Designing a minibinder against caffeoyl-CoA O-methyltransferase

Our target is caffeoyl-CoA O-methyltransferase from flowering plants: MTTFADEGQFLSMLLKLIYAKNTMEIGVYTGYSLLATALALPDDGKILAMDINRENYELGLPVIEKADVAHKIEFREGPALPVLDQMLEDKANHGSYDFIFVDADKDNYINYHKRLIDLVKVGGVIGYDNTLWNGSVAQPADAPMRKYVRYYRDFVMELNKALAADPRIEICMLPVGDGITLYRRIP

Our starting binder has 90 residues: GRERRREKLREIVEVAADIAKEKDPLLGVLRAFSFIMRQFRRLGDDDDDDDDDDDRVSPEDAIEVLRAVFPDDEEYFELLRAAARRLFAR

A model of the two together, with the target as the first chain:
């Protein structure tokens, strides 16, 4: 029944279409999107990957190493916002990223947008993993997870409102995987 | 209870096996693993269930699911078994 799009194939195609080489990923978890990105990039492609816990990165790292693409990844442990603020202090980082993917704490998505818009190049793309459905296809209607989904809905709505009003970008919302909100920085 | 937990585990296996059918097999492995571990974290973290030790998610439960999803892929199973044990050891 589901026409559920393969998120890995979507990322692969997107990255190739925009000729991405210098990328960032905020939120690694088990490394699925990180692996998909690393596979799609050219051999000299780069990913700056951030997660609050290195342990999350290490869950999927053996699989990423088996795929022979771990050399493309530079991992930094810790909260992303301080790293982004530090990067913005160096003007060489402004407009230097081709693609940025965010799959992390939804309540910070608006804070990430405020920083990432200056780091992504004009014409570059940022994806926010929209997890309103949170991958729970078989949960009972009254599961506690529903409160979790309800809680993050407000933050996603706040982000979408801010993105819709931001004249520096074009926005597109796609039913790929758990939902992806994309924007492209425009001149 | 125990029957609800077993039914839920069976549902997790069915969904995980389906989403593991990615064009790239290593992507399928991580997609299925991510889904499984996310489900098991919910079962272990759900405080609305006041049942005794029978409701606790164990590494053996996650390993059983991983084995069922990857029945012929011993190398992938071993990689994921180590990762699952680390995730549940905290």
């Amino acid at each position: 029944m589901t026409t559920f799009a393969d998120e890995g194939q979507f990322l692969s195609m997107l990255l190739k279409l925009i000729y991405a080489k210098n990328t960032m990923e905020i939120g690694v978890y088990t490394g699925y999107s990180l692996l998909a990105t690393a596979l799609a990039l050219p051999d000299d492609g780069k990913i700056l990957a951030m997660d609050i816990n290195r342990e999350n990165y290490e869950l999927g790292l053996p699989v990423i190493e088996k795929a022979d693409v771990a050399h493309k990844i530079e991992f930094r442990e810790g909260p992303a916002l301080p790293v982004l603020d530090q990067m913005l202090e160096d003007k060489a980082n402004h407009g230097s990223y081709d693609f940025i993917f965010v799959d992390a704490d939804k309540d910070n998505y608006i804070n990430y947008h405020k920083r990432l818009i200056d780091l992504v190049k004009v014409g570059g793309v940022i994806g926010y993993d929209n997890t309103l459905w949170n991958g729970s296809v078989a949960q009972p209607a009254d599961a506690p997870m529903r409160k979790y989904v309800r809680y993050y809905r407000d933050f996603v709505m706040e982000l979408n409102k801010a993105l819709a009003a931001d004249p520096r970008i074009e926005i597109c919302m796609l039913p790929v995987g758990d939902g992806i909100t994309l924007y492209r920085r425009i001149p | 209870g125990r029957e609800r937990r077993r039914e839920k585990l069976r549902e997790i296996v069915e969904v995980a096996a389906d989403i593991a059918k990615e064009k790239d097999p290593l992507l399928g492995v991580l997609r299925a693993f991510s889904f499984i571990m996310r489900q098991f974290r919910r079962l272990g973290d759900d405080d609305d269930d006041d049942d005794d030790d029978d409701d606790r998610v164990s590494p053996e439960d996650a390993i059983e699911v991983l084995r069922a999803v990857f029945p012929d892929d011993e190398e992938y199973f071993e990689l994921l078994r180590a990762a699952a044990r680390r995730l549940f050891a905290r």

Every structure and effect we discuss is a model's prediction, plausible but not verified by measurement.

Mutant 1. The L26H mutation boosts predicted affinity for the target. In the binder's second helix, leucine lies against the target's V63, K66 and A67. Histidine keeps the last two and gives up V63, while the binder's D24 settles against target L39. A more polar ring may suit this spot beside a lysine. H26 enters the baseline, the design we mutate next.

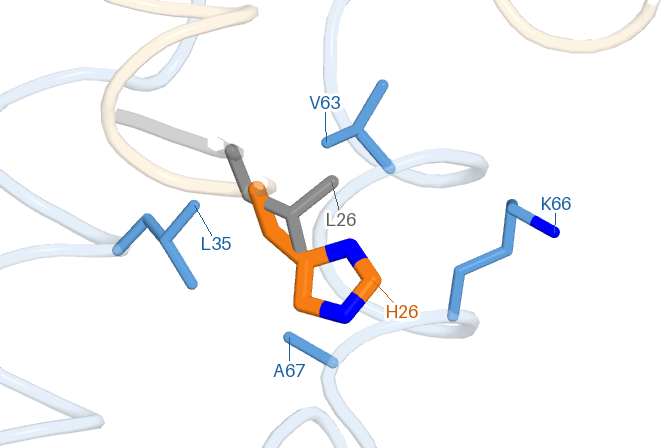
L26H beside target L35, V63, K66 and A67, with the old side chain gray, the new one orange and target residues blue. Dashes in these pictures mark polar contacts in a single prediction; some don't hold up in repeat predictions, and the text doesn't count them.

Mutant 2. R86Y with L87T, in the binder's fifth helix, is likely a setback. Tyrosine rests on target E55 but cannot replace the arginine's salt bridge to target E58, and the small threonine hardly reaches target L59, which leucine covers. The binder's R90 also loses hold of target E55. Either mutation could be responsible, and we keep neither.

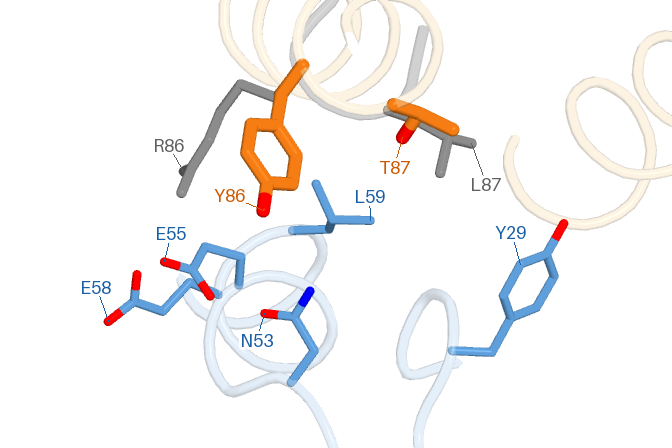
R86Y and L87T with target Y29, N53, E55, E58 and L59.

Mutant 3. With E22D and R42I, the binder's predicted affinity stays about where it was. The shorter acid at loop position 22 loses a hydrogen bond to target Y32 and still sits near the like charge of target D6. Binder residue 42 only grazes target R146, before and after. The binder's S34 gains a hydrogen bond to target T30, perhaps offsetting the loss. The baseline stands.

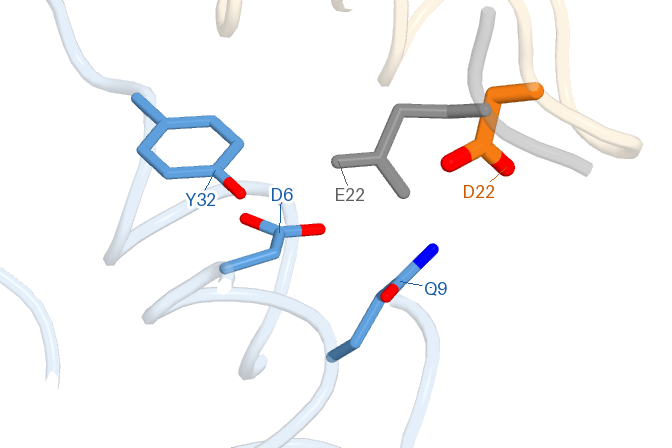
E22D with target D6, Q9 and Y32.

Mutant 4. The F35G and R38P mutations severely compromise predicted affinity. In the binder's second helix, phenylalanine lies on target M1, and arginine leans on target Y29 while pairing with target D103. Neither replacement holds a contact, and the binder shifts on the target. Glycine and proline both tend to destabilize helices, so the damage may extend to the fold. We discard both.

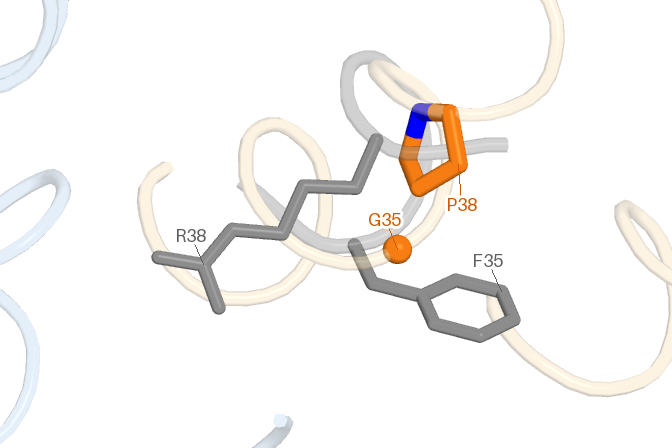
R38P and F35G, with the old binder overlaid on the new pose and no target residue near enough to draw.

Mutant 5. V29L with R31H is likely a step backward. Binder position 29 touches target V63 with either side chain. At binder position 31, histidine stays against target Y32 but loses the arginine's salt bridge to target D6. Being shorter and mostly neutral, it is the natural suspect, though this pair cannot prove that. The baseline is unchanged.

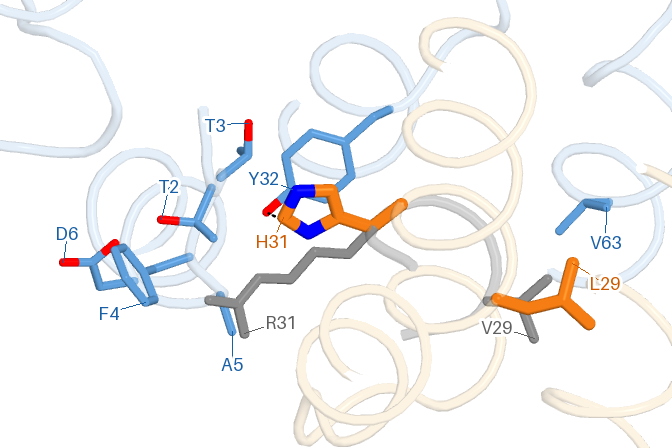
R31H and V29L with target residues including D6, Y32 and V63.

Mutant 6. With I19S and Q39Y, predicted affinity falls. Neither original binder residue has a steady contact with the target. The serine merely brushes target D6 and Q9, and the tyrosine finds no partner. Elsewhere, the binder's S34 leaves target T30 and its R90 loosens from target E55. The effect may be indirect, through the binder's own packing, and we drop the pair.

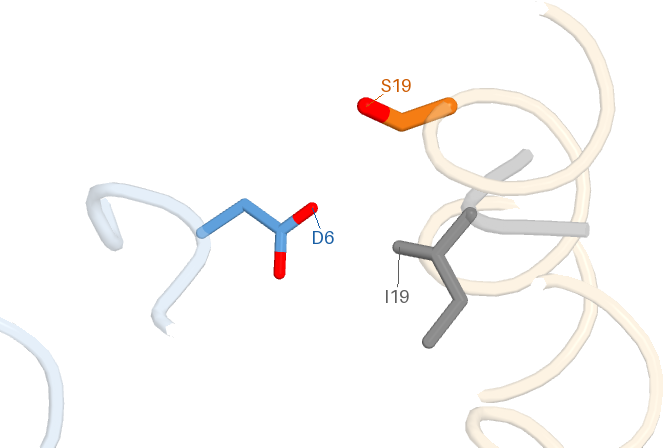
I19S near target D6, with the old binder overlaid on the new pose.

Mutant 7. The E22M, D46E and A83M mutations together raise predicted affinity. Binder M22 gives up the hydrogen bond to target Y32, but removes the negative charge beside target D6 and packs against target Q9. The longer acid at binder position 46 reaches target R146 for a salt bridge. In the fifth helix, M83 spans target L59 and V63, where alanine touches only L59. Each change makes chemical sense, but we cannot divide the credit. All three join the baseline.

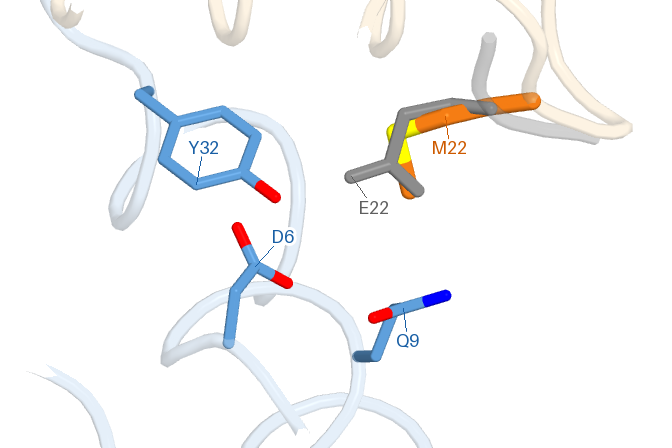
E22M with target D6, Q9 and Y32.

Mutant 8. The combination of D24M, D45Q and E46A is likely a major setback. Binder D45 and E46, in the third helix, both form salt bridges with target R146, and their neutral replacements lose touch with it. Binder residue 24 trades target L39 for Q9, and the binder's L27 also comes off L39. Lost charge pairing and disturbed packing could both contribute. We keep the baseline.

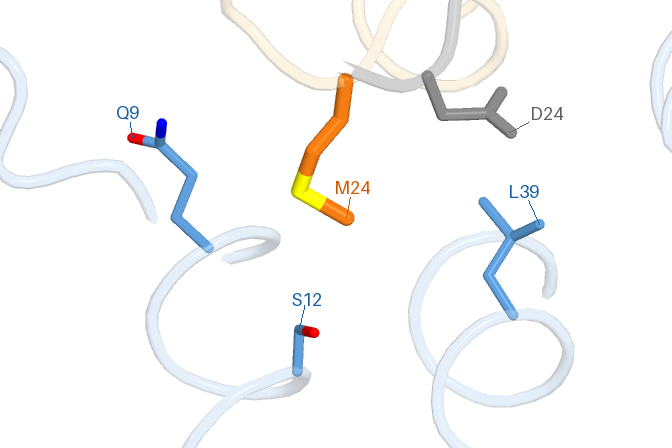
D24M with target Q9, S12 and L39.

Mutant 9. With R42E, predicted affinity is essentially unchanged. A hydrogen bond involving the backbone, between binder R42 and target R146, disappears, and the glutamate makes no lasting contact. Since isoleucine was also tolerated here in mutant 3, this position seems to contribute little. R42 stays.

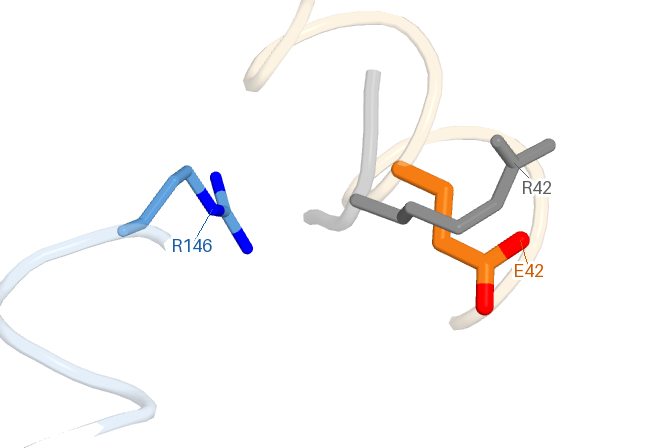
R42E with target R146.

Mutant 10. The L27M and M83R mutations sharply weaken predicted binding. Binder M27 touches the same target residues as leucine: Y32, L35, A36 and L39. Binder R83 keeps target L59, trades V63 for P62 and hydrogen bonds to the backbone of E58, but brings a charge onto a largely nonpolar patch. The binder's M22 and D24 also lose their contacts. Either shape at 27 or charge at 83 may be the problem, and neither mutation is kept.

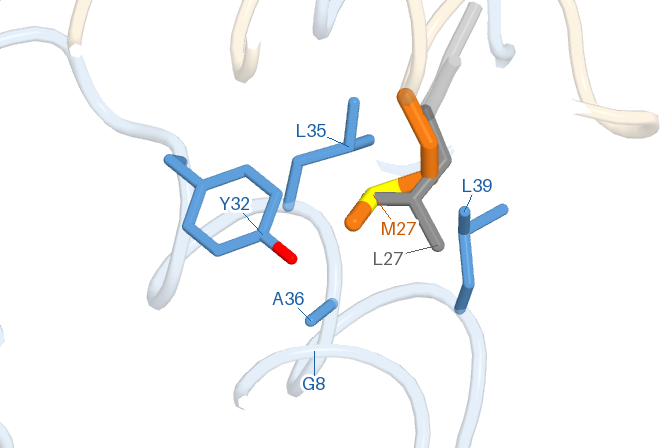
L27M with target G8, Y32, L35, A36 and L39.

Mutant 11. R31G is likely a loss. Glycine removes the salt bridge to target D6 and nearly all the packing on target Y32, and may loosen the binder's helix too. This single mutation supports our suspicion from mutant 5 that the arginine matters, so R31 remains.

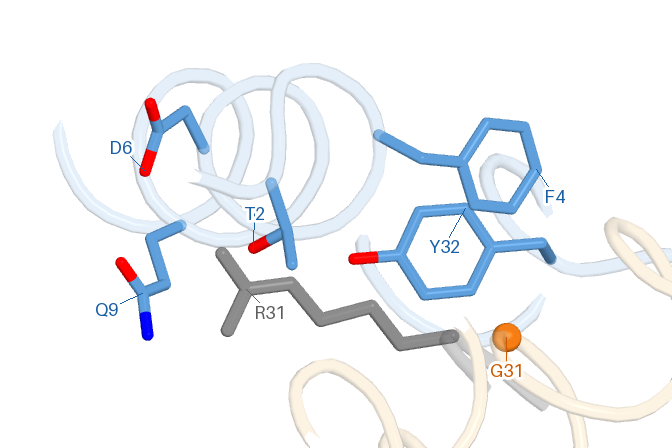
R31G with target T2, F4, D6, Q9 and Y32.

Mutant 12. With S34N and R86K, predicted affinity rises. Binder N34, like the serine, packs on target T30 and hydrogen bonds to it. Binder K86 lies on target L59, as the arginine does in the baseline. No new partner appears, and the binder's D18 and R90 each lose a contact, so the contacts do not explain the gain. Both mutations enter the baseline.

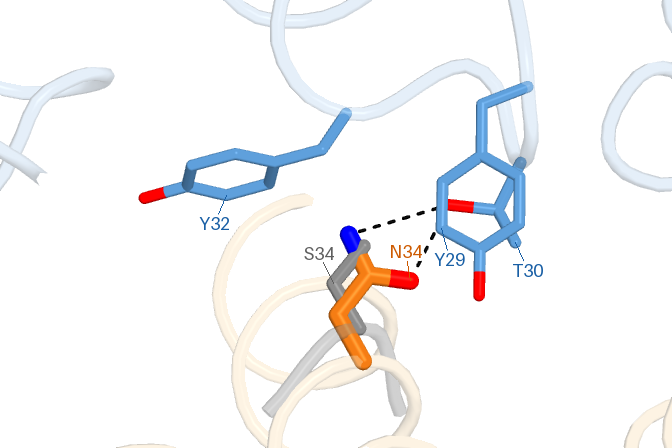
S34N with target Y29, T30 and Y32.

Mutant 13. The D61E mutation spares predicted affinity. This position in the binder's fourth helix has no steady contact with the target in either form, and the charge is conserved. We stay with D61.

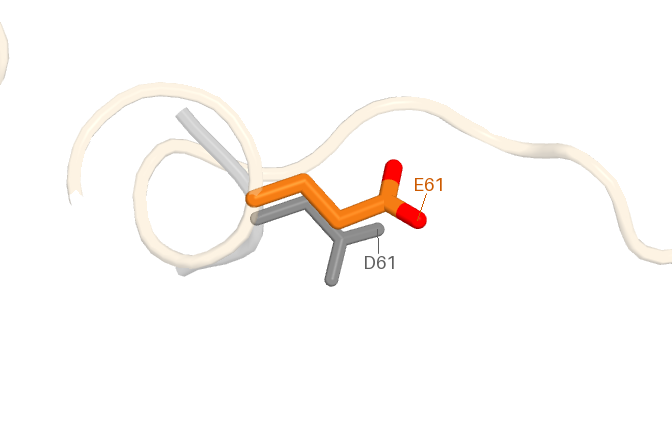
D61E, with no target residue near enough to draw.

Mutant 14. The set D24T, H26E and R41V is likely a setback. Binder T24 still touches target L39, and V41 loses only a glancing contact with target Y29. Binder E26 packs on target V63, K66 and A67, as the original leucine did, and forms no salt bridge with the lysine. An acid may be poorly suited to this partly nonpolar spot, but the three changes are inseparable here. The baseline holds.

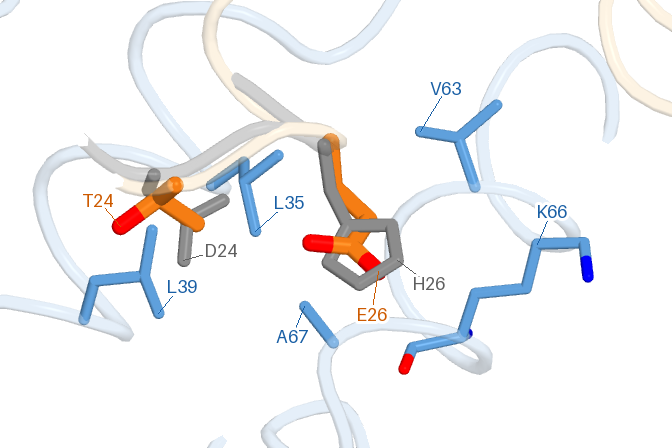
H26E and D24T with target L35, L39, V63, K66 and A67.

Mutant 15. With F77T, predicted affinity falls steeply. Neither side chain at this position in the binder's fifth helix has a steady target contact, yet binder M22, N34 and R90 all lose contacts, at widely separated sites. We can infer that the phenylalanine supports the fold that positions them. F77 stays.

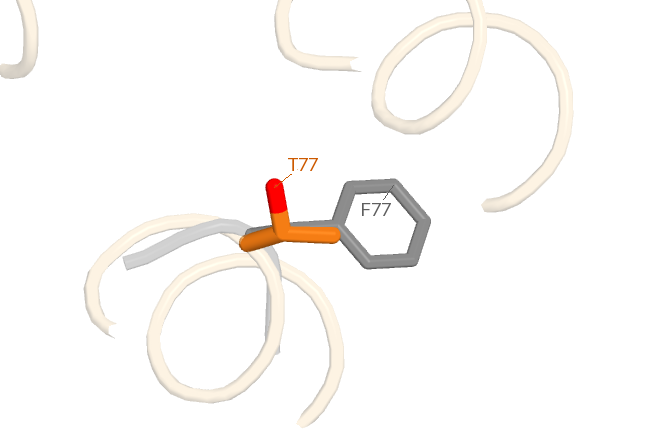
F77T, with no target residue near enough to draw.

Mutant 16. The R31Y, M83W and R90S mutations badly compromise predicted affinity. Binder Y31 keeps target Y32 but loses the salt bridge to D6, and S90 loses the hydrogen bond to target N56. Binder W83 touches more of the target, covering L59, G60 and V63, but the pose shifts, possibly to accommodate its bulk. We reject all three.

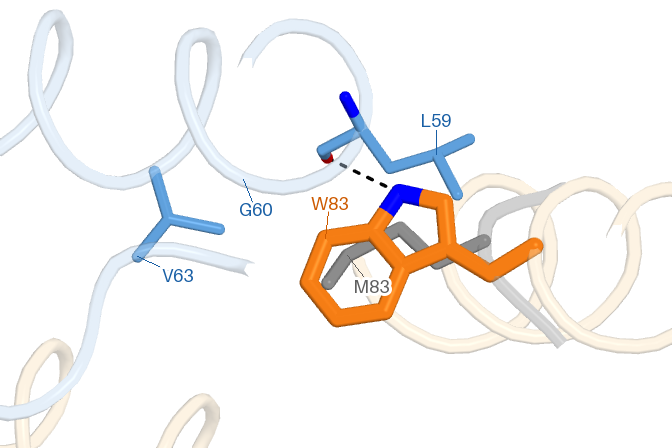
M83W with target L59, G60 and V63.

Mutant 17. L27I is likely a large setback. Isoleucine keeps target Y32, A36 and L39 but misses L35, and the binder's D24 comes off L39. The two side chains are the same size, but isoleucine branches closer to the backbone, so this site probably selects for shape. That would also fit the methionine in mutant 10. We keep L27.

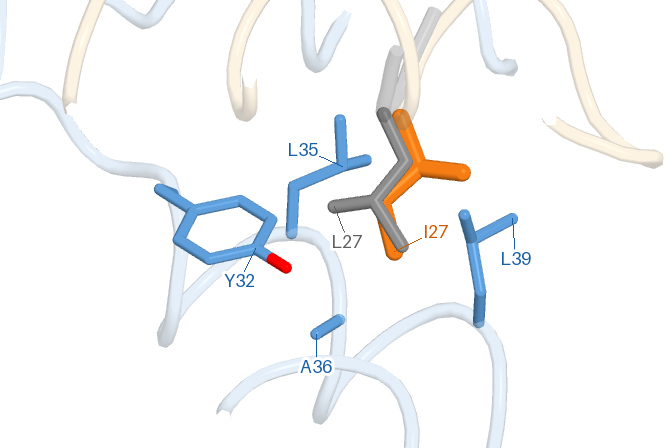
L27I with target Y32, L35, A36 and L39.

Our best design is therefore mutant 12, carrying E22M, L26H, S34N, D46E, A83M and R86K. It has a confidently modelled interface and is predicted to bind far better than the start: GRERRREKLREIVEVAADIAKMKDPHLGVLRAFNFIMRQFRRLGDEDDDDDDDDDRVSPEDAIEVLRAVFPDDEEYFELLRAMARKLFAR

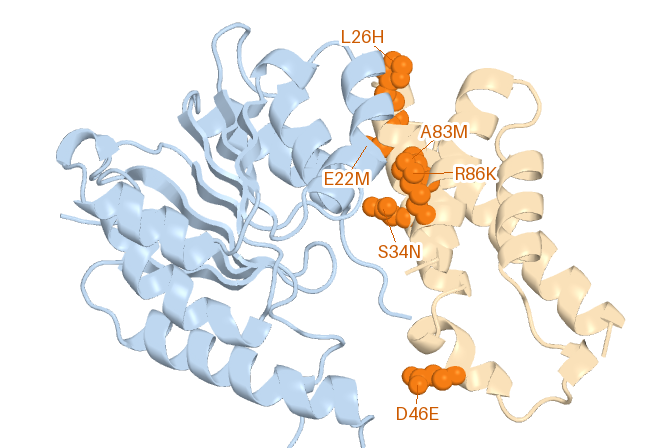
The final complex, with the target pale blue, the binder pale orange and side chains that differ from the start as orange spheres.

What does this target want? The predictions favor a close nonpolar fit from the binder's second helix, with leucine at 27 against target Y32, L35, A36 and L39, and L30 alongside. Around that center, they favor arginine at binder position 31 for target D6, histidine at 26 beside target K66 and A67, and F33 and a hydrogen-bonding N34 at target T30.

On the binder's fifth helix, the favored design covers target L59 with M83, K86 and L87, meets target P62, V63 and K66 with Y76 and L79, and pairs E75 with K66. Methionine at binder position 22 and acids at 45 and 46, near target R146, also look useful, although they were only tested in combinations.

The predictions argue against reshaping binder L27, removing the charge of R31, or shrinking F77 just because it does not touch the target. More tentatively, they discourage a charged or very bulky residue at binder position 83, and glycine or proline in the second helix.